Antibody Fv changes against a T9SS type A sorting domain-containing protein

The target was a T9SS type A sorting domain-containing protein, possibly a single domain of it, with the sequence: MPDIGADETDIISGIEPVSTTTIPNDYNLYQNYPNPFNPSTTIEFALPAPGFVTLSIFNILGEKVATLVSENLVAGNYKYHWNAKGMTSGVYLYKLEAGNNILVRKMILLR

The starting design was an antibody Fv: VH: QVQLVQSGAEVKKPGSSVKVSCKASGYILFVIMSNWVRQAPGQGLEWIGQILPLIYAINYNAKFQGRVTITVDKSTTTAYMELSSLRSEDTAVYFCAGLLFDLEGYDNEYWGQGTTVTVSS VL: DIQMTQSPSSLSASVGDRVTITCKASQDIRNELAWYQQKPGKAPKFLIYYASNRTWGVPDRFSGSGSGTDFTLTISSLQPEDFATYFCQQRKGSPLTFGQGTKLEIK

Structure prediction before any mutation:
């Protein structure tokens, strides 16, 4: 089961939010926050349809340094946390592959 | 300072293709996302597509899907945009733009001078 | 596609004036908005990203604000070199789309 983030309102468990079933209209990859970050950041994306999804992180040399998602996901909005502990300051790229779509953004680690 | 230098103006017949080059100079290339934008005479700006070759990511505006190809030659730091099956409404100035970070944390975006493409019947 | 609508389409102002240009997105783009300046016959010049961050070399008389769907570019004390057309651009989703432009003429 994908981790779609635990930031929904906390009605059900006193700290967990009530989930809504809003289906996105298109594939989107959002800017990470915080950005710049040290050492942790959150990456959000939207899927309009179910399918196999990867979310990977690359350094400026094009080397993959992390994989945050590699699984089948249902349509919906998703939130994933990345902790860049042990990584050097600099620019990193994160790439979402879903449904024959490739979306990429950059983020800045400032240690 | 970073410069993007584009190839010269072109006059084309309908149905032909054009390939515009965009050579980067004077910068350390480790992040360039090569974007392409056009501007028809007296009109606003229209995004064509982008490429990040280091991680094999290419995105096109669906309007141009099937007619546009964006490529990069890393050894010459040159990006290319080829538009096929040209029509009179493709008459425009075509710009390349490159996104660059520096260590001061600013986003910088540098634009080529533009390439005028005229498609005349 | 996310549509960007600028207002006004043109305006005239004098040196020293405070000028405000607005940009409205057809859907929530959070802060994923950039501003550009374009002078006749020239390429666009990148001014502001993330709605409010000036890029290197942009004078502090230029400021951007807003989030969600409503955004503003303000020039606090207009200078002769600020005569240009200004464009906003959303960067939330593909295709990246521009506003239609606002032509600023100096009296």
């Amino acid at each position: 089961m994908p981790d779609i983030g635990a930031d929904e309102t906390d009605i059900i468990s006193g700290i967990e939010p009530v989930s809504t079933t809003t289906i996105p209209n298109d594939y989107n990859l959002y800017q990470n926050y915080p950005n710049p970050f040290n050492p942790s950041t959150t990456i959000e994306f939207a899927l309009p349809a179910p399918g196999f999804v990867t979310l990977s992180i690359f350094n400026i040399l094009g080397e993959k340094v992390a994989t945050l998602v590699s699984e089948n996901l249902v349509a919906g909005n998703y939130k994933y946390h990345w902790n860049a502990k042990g990584m050097t300051s600099g620019v990193y790229l994160y790439k979402l592959e879903a449904g024959n779509n490739i979306l990429v953004r950059k983020m800045i680690l400032l240690r | 300072q970073v410069q993007l230098v584009q190839s010269g103006a072109e006059v084309k017949k309908p149905g032909s293709s054009v390939k515009v080059s965009c050579k980067a100079s004077g910068y350390i290339l480790f992040v360039i996302m090569s974007n392409w934008v056009r501007q028809a005479p007296g009109q606003g700006l229209e995004w064509i597509g982008q490429i990040l070759p280091l991680i094999y990511a290419i995105n096109y505006n669906a309007k141009f899907q099937g007619r546009v190809t964006i490529t990069v030659d890393k050894s010459t730091t040159t990006a290319y945009m080829e538009l096929s099956s040209l029509r009179s409404e493709d008459t425009a100035v075509y710009f390349c733009a490159g996104l660059l970070f520096d260590l001061e944390g600013y986003d910088n975006e540098y634009w080529g001078q533009g390439t005028t493409v005229t498609v005349s019947s | 596609d996310i549509q960007m609508t600028q207002s006004p389409s043109s305006l005239s102002a004098s040196v020293g004036d405070r000028v405000t240009i607005t940009c409205k997105a057809s859907q929530d783009i959070r802060n994923e908005l950039a501003w550009y300046q374009q002078k006749p016959g020239k390429a666009p010049k990148f001014l502001i990203y993330y709605a409010s961050n000036r890029t290197w070399g942009v004078p502090d008389r230029f400021s951007g604000s807003g989030s969600g769907t409503d955004f503003t570019l303000t020039i606090s004390s207009l200078q002769p070199e600020d005569f240009a057309t200004y464009f906003c651009q959303q960067r939330k989703g593909s295709p990246l789309t521009f506003g239609q432009g606002t032509k600023l003429e100096i009296k």

Numbering runs sequentially along each chain rather than following an antibody scheme. All structures and binding outcomes were estimated computationally, and none was measured.

The starting design sat across several target strands and their neighboring loops. Heavy-chain Leu52 and Ile55 in CDR-H2 covered the area around target Val104, while heavy-chain Asp107 formed a salt bridge with target Lys106. Light-chain CDR-L1 and CDR-L3 faced target Tyr30, Gln31, Glu44 and Arg105. This design was the first reference, the running best on which each candidate was built.

The predicted consequence of heavy-chain I55M was strengthened binding. Like isoleucine, Met55 lay against target Phe58, Leu93, Lys95 and Val104, with a backbone hydrogen bond to Lys95. Heavy-chain Ala57 also reached target Ile102. The longer, flexible side chain may have fitted this mostly nonpolar patch better. This candidate became the reference.

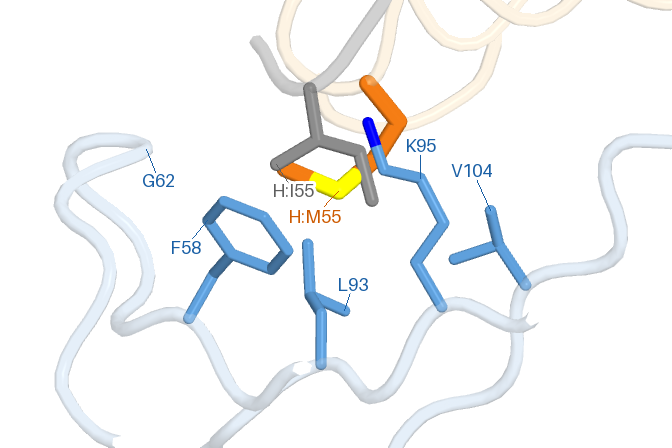
Heavy-chain I55M near target Phe58, Leu93, Lys95 and Val104, with the old side chain gray, the new one orange and target residues blue. These views use one predicted model apiece and draw its polar contacts as dashes; only those that persist from model to model count as bonds in the text.

Heavy-chain M55Y/E104S with light-chain K92S was predicted to strongly disfavor complex formation. The complex could not be placed reliably, so there were no new contacts to interpret. Met55 had occupied the nonpolar patch, Lys92 had engaged target Tyr30 and Arg105, and Glu104 had lacked a consistent partner. No single change could be blamed, and all were dropped.

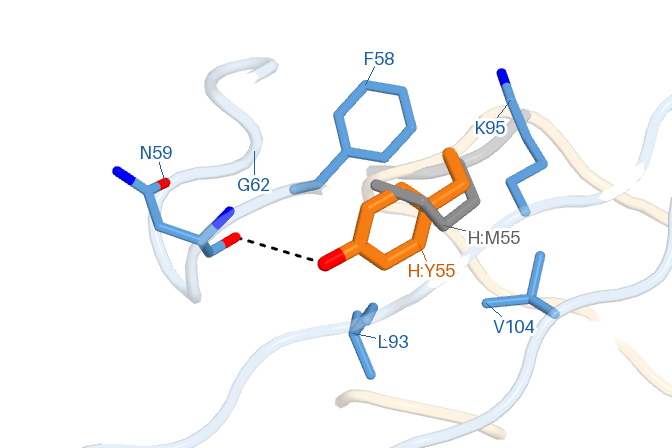
Heavy-chain M55Y with target Phe58, Leu93, Lys95 and Val104.

Against the reference, the light-chain S94Y variant won on predicted affinity. Serine had made no lasting contact from this CDR-L3 position. Tyr94 rested on target Arg105 and hydrogen-bonded to the target Val104 backbone, while its own backbone bonded to target Asn28. An aromatic ring suits arginine's flat, charged group, which plausibly outweighed losses elsewhere, including the salt bridge from light-chain Glu32 to Arg105. The change was kept.

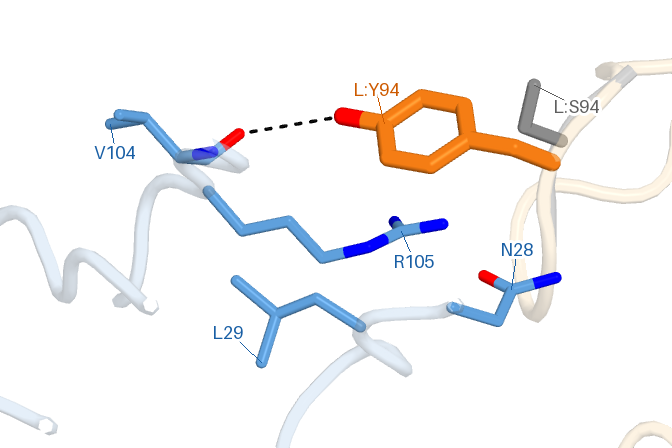
Light-chain S94Y with target Asn28, Val104 and Arg105, the old binder overlaid on the new pose.

Light-chain R91D weakened binding in the prediction. Asp91 kept the backbone hydrogen bond to target Arg105 and added a salt bridge to it, so the local contacts did not explain the decline. Elsewhere, heavy-chain Phe30 gained target Ile60 and heavy-chain Phe101 lost target Val91. Arg91 stayed.

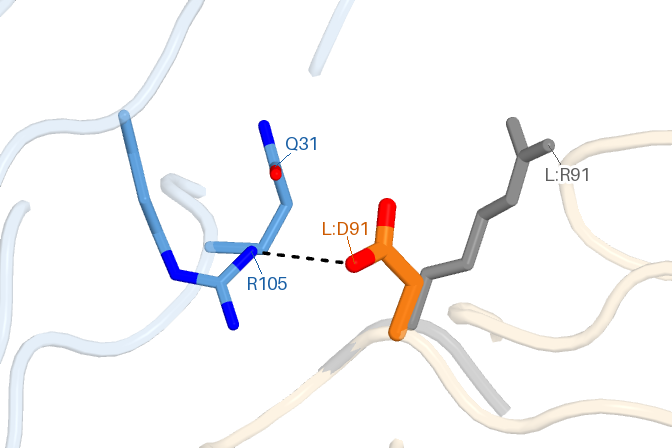
Light-chain R91D beside target Gln31 and Arg105.

Light-chain R30Y likely disfavored complex formation. In CDR-L1, Arg30 had leaned on target Tyr33, hydrogen-bonded to the target Gln31 backbone and formed a salt bridge with target Glu44. Tyrosine kept the Tyr33 contact but lost the Gln31 bond and offered Glu44 only a neutral hydrogen bond. That weaker polar pairing may account for the result, and the reference was unchanged.

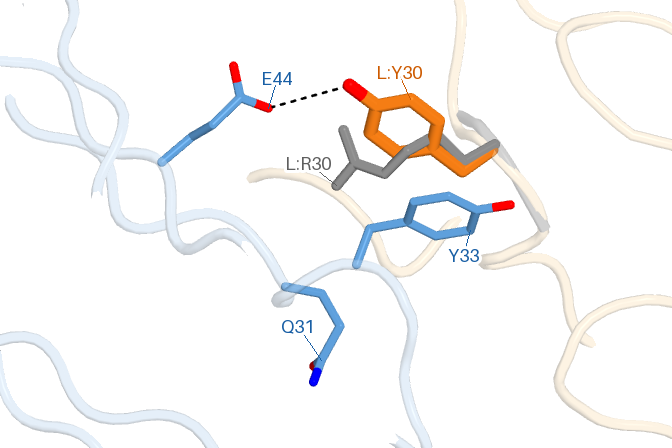
Light-chain R30Y with target Gln31, Tyr33 and Glu44.

The light-chain G93K variant lost to the reference on computed affinity. Gly93 had only grazed target Asn28, Tyr30 and Arg105, whereas lysine pressed against Asn28 and Tyr30. Heavy-chain Phe101 again lost target Val91. A positive charge near Arg105, or the loss of glycine's backbone freedom, could have outweighed the added packing. Glycine was retained.

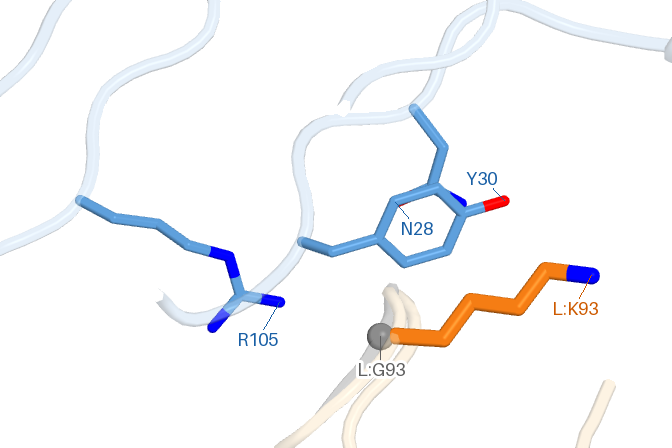
Light-chain G93K near target Asn28, Tyr30 and Arg105.

Combining heavy-chain E104P with light-chain R30Y/K92Y strengthened predicted binding. Light-chain Tyr92 preserved lysine's packing against target Tyr30 and its backbone hydrogen bonds with target Gln31 and Arg105. It also packed against Gln31 and hydrogen-bonded to target Glu44. Light-chain Tyr30 touched only target Tyr33, and heavy-chain Pro104, like the glutamate, had no consistent partner. Because R30Y alone had done worse, the gain presumably involved the other changes, perhaps with Tyr92 taking over at Glu44. All three were carried forward.

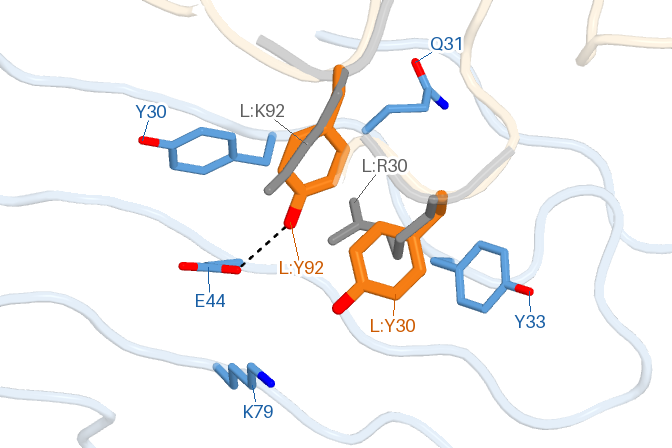
Light-chain K92Y and R30Y with target Tyr30, Gln31, Tyr33 and Glu44.

Light-chain Y94D was expected to disfavor complex formation sharply. Aspartate formed a salt bridge with target Arg105 but gave up the ring packing and the hydrogen bonds to target Asn28 and Val104. Light-chain Tyr92 also lost its backbone bond to Arg105. Charge pairing appeared to be a poor substitute for these interactions, and Tyr94 remained.

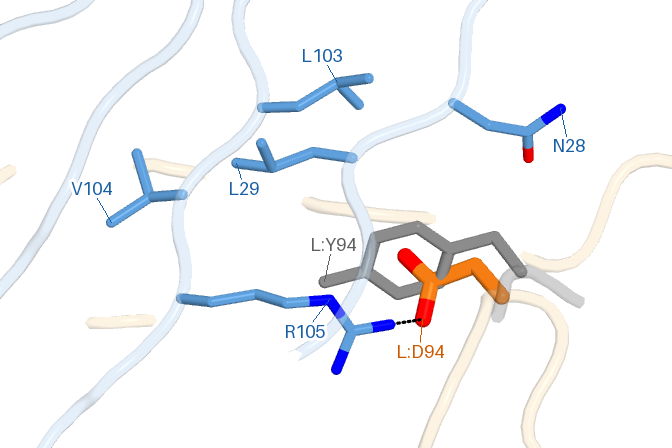
Light-chain Y94D with target Asn28, Val104 and Arg105.

Against the reference, heavy-chain F101L roughly tied on modelled affinity. Both side chains met target Ile60 from CDR-H3, suggesting that this contact needed nonpolar bulk more than a ring. Phe101 was left in place.

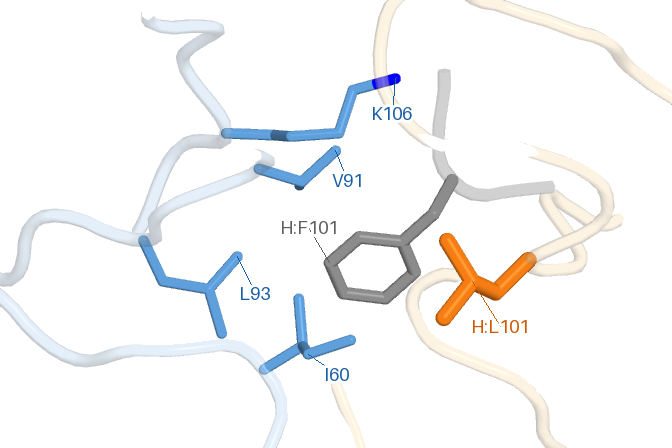
Heavy-chain F101L with target Ile60, Val91, Leu93 and Lys106.

The computed consequence of heavy-chain L99Y with light-chain Y30N/Y92F was weakened binding. Heavy-chain Tyr99 added target Val91 to leucine's contact with target Lys106, and light-chain Asn30 still touched target Tyr33. Light-chain Phe92, lacking a hydroxyl, lost the bond to target Glu44, along with the packing against target Gln31. Hydrogen bonds from light-chain Tyr50 to target Asn35 and from light-chain Tyr94 to target Asn28 also disappeared. These losses may have outweighed packing gained elsewhere, though no change was isolated. None was kept.

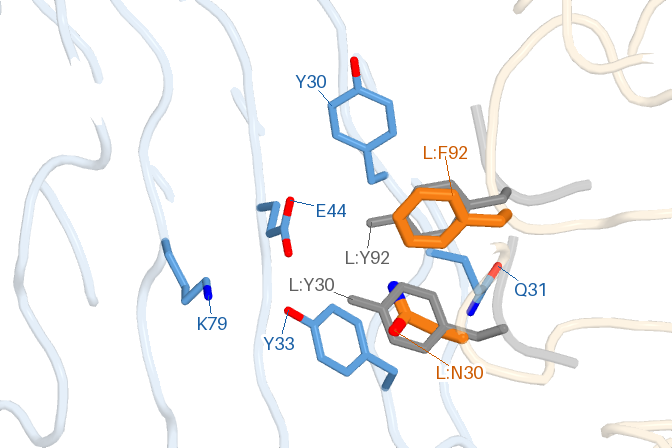
Light-chain Y92F and Y30N with target Tyr30, Gln31, Tyr33 and Glu44.

Heavy-chain D102L likely left complex formation about the same. Neither aspartate nor leucine consistently reached the target from this CDR-H3 position, which fits the lack of effect. The reference kept Asp102.

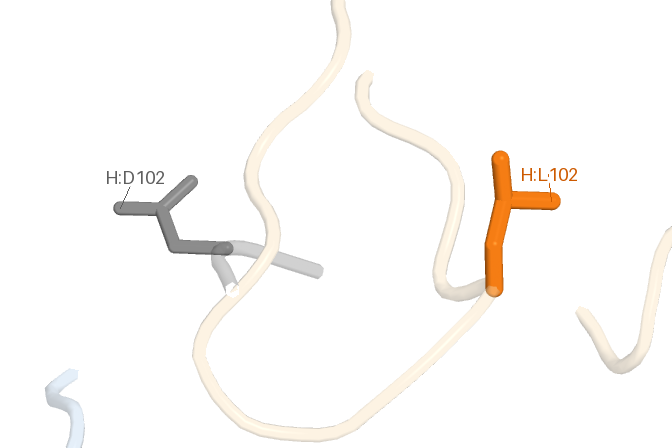
Heavy-chain D102L, with the old binder overlaid on the new pose and no target residue close enough to draw.

The heavy-chain M55F variant beat the reference on predicted affinity. Phe55 retained methionine's contacts with target Phe58, Leu93, Lys95 and Val104 and extended to target Gly62. A broad nonpolar ring probably covered this patch more fully. Its success also suggested that ring size alone had not undone the earlier candidate carrying Tyr55. Phe55 entered the reference.

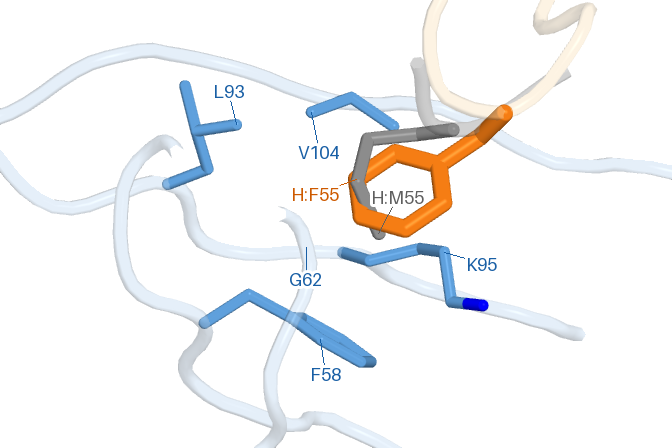
Heavy-chain M55F with target Phe58, Gly62, Leu93, Lys95 and Val104.

Heavy-chain V31L with light-chain E32S strengthened binding in the model. Heavy-chain Leu31 just brushed target Ile60, where valine had no regular contact, and light-chain Ser32 met target Gln31 as glutamate had. The clearer differences lay elsewhere. Heavy-chain Phe101 gained target Leu93 and Lys106, and light-chain Asn31 bonded to the target Asn35 backbone, while some packing was lost, including heavy-chain Phe55 against target Gly62. The interface may have settled more favorably, but neither change could be credited alone. Both were adopted.

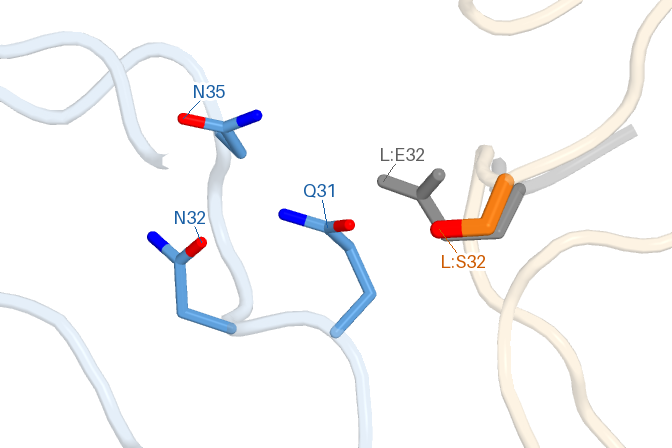
Light-chain E32S with target Gln31, Asn32 and Asn35.

Heavy-chain A57W/D102V likely worked against complex formation. Ala57 had touched target Ile102 and Val104. Tryptophan left Ile102 and spread over target Phe58, Leu93, Lys95 and Val104, while heavy-chain Phe55 lost the last two. Heavy-chain Val102 newly reached target Ile60. The two rings may have competed for one patch, although the valine's effect was not separated. The pair was discarded.

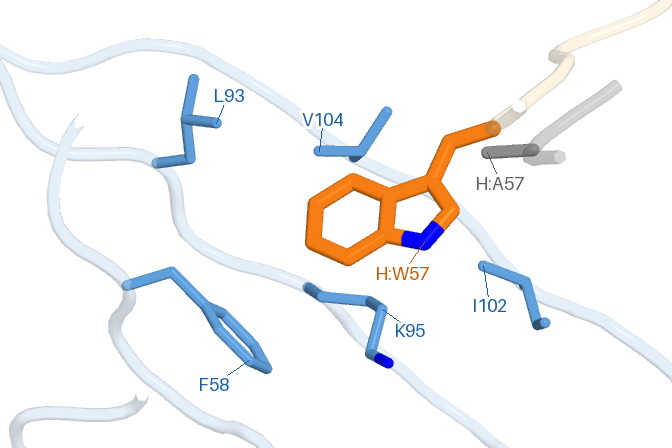
Heavy-chain A57W with target Phe58, Leu93, Lys95, Ile102 and Val104.

Against the reference, light-chain Y30M/Y92E lost heavily on predicted affinity. Met30 kept the contact with target Tyr33. Glu92 retained the target Tyr30 packing and the backbone bond to target Arg105, but lost the hydrogen bonds with target Gln31 and Glu44. Repulsion from Glu44 was a plausible cause, though the changes were tested only together. Neither was retained.

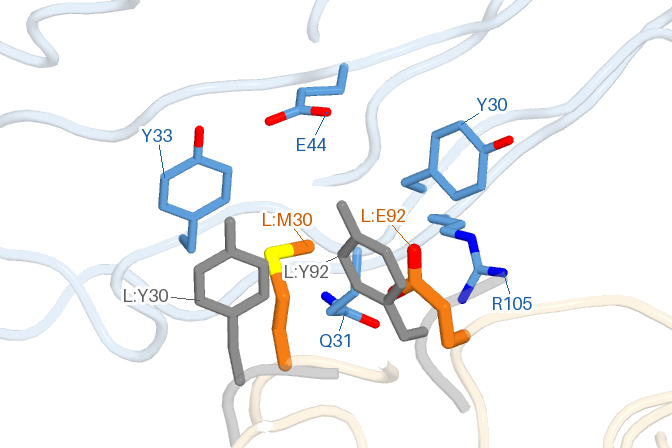
Light-chain Y92E and Y30M with target Tyr30, Gln31, Tyr33, Glu44 and Arg105.

The best design overall carried heavy-chain V31L/I55F/E104P and light-chain R30Y/E32S/K92Y/S94Y. It was predicted to bind far better than the starting design, with a confidently modelled interface. Its sequence was: VH: QVQLVQSGAEVKKPGSSVKVSCKASGYILFLIMSNWVRQAPGQGLEWIGQILPLFYAINYNAKFQGRVTITVDKSTTTAYMELSSLRSEDTAVYFCAGLLFDLPGYDNEYWGQGTTVTVSS VL: DIQMTQSPSSLSASVGDRVTITCKASQDIYNSLAWYQQKPGKAPKFLIYYASNRTWGVPDRFSGSGSGTDFTLTISSLQPEDFATYFCQQRYGYPLTFGQGTKLEIK

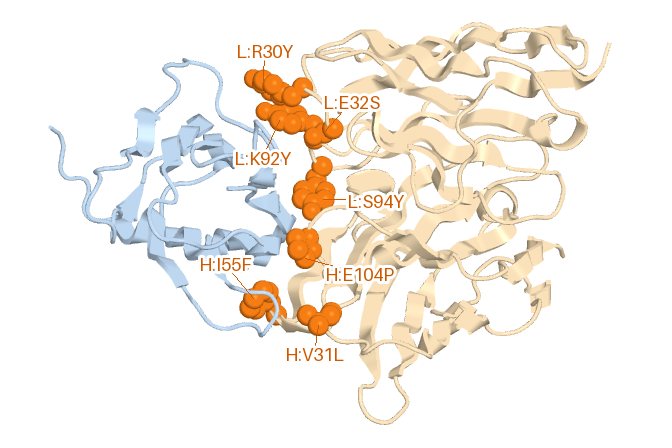
The whole final complex, with the target pale blue, the binder pale orange and side chains that differ from the start as orange spheres.

For this target, the predictions favored a large nonpolar side chain at heavy-chain 55, with phenylalanine the best tried, over target Phe58, Leu93, Lys95 and Val104. They favored tyrosine at light-chain 94, against target Arg105 and the Val104 backbone. The best combinations also had tyrosine at light-chain 92, packing on target Tyr30 and hydrogen-bonding to Glu44. Backbone bonds from light-chain 91 and 92 to target Arg105, and the salt bridge from heavy-chain Asp107 to target Lys106, were present in both the starting and final designs. When tested, heavy-chain 101 accepted leucine as well as phenylalanine, and heavy-chain 102 accepted leucine as well as aspartate.

The predictions disfavored aspartate at light-chain 91 or 94, despite new salt bridges to target Arg105, as well as lysine at light-chain 93 and replacing light-chain Arg30 with tyrosine on its own. Less certainly, since the evidence came from combined changes, they argued against tryptophan at heavy-chain 57 beside Phe55, and against removing the hydroxyl or placing an acid at light-chain 92 near target Glu44.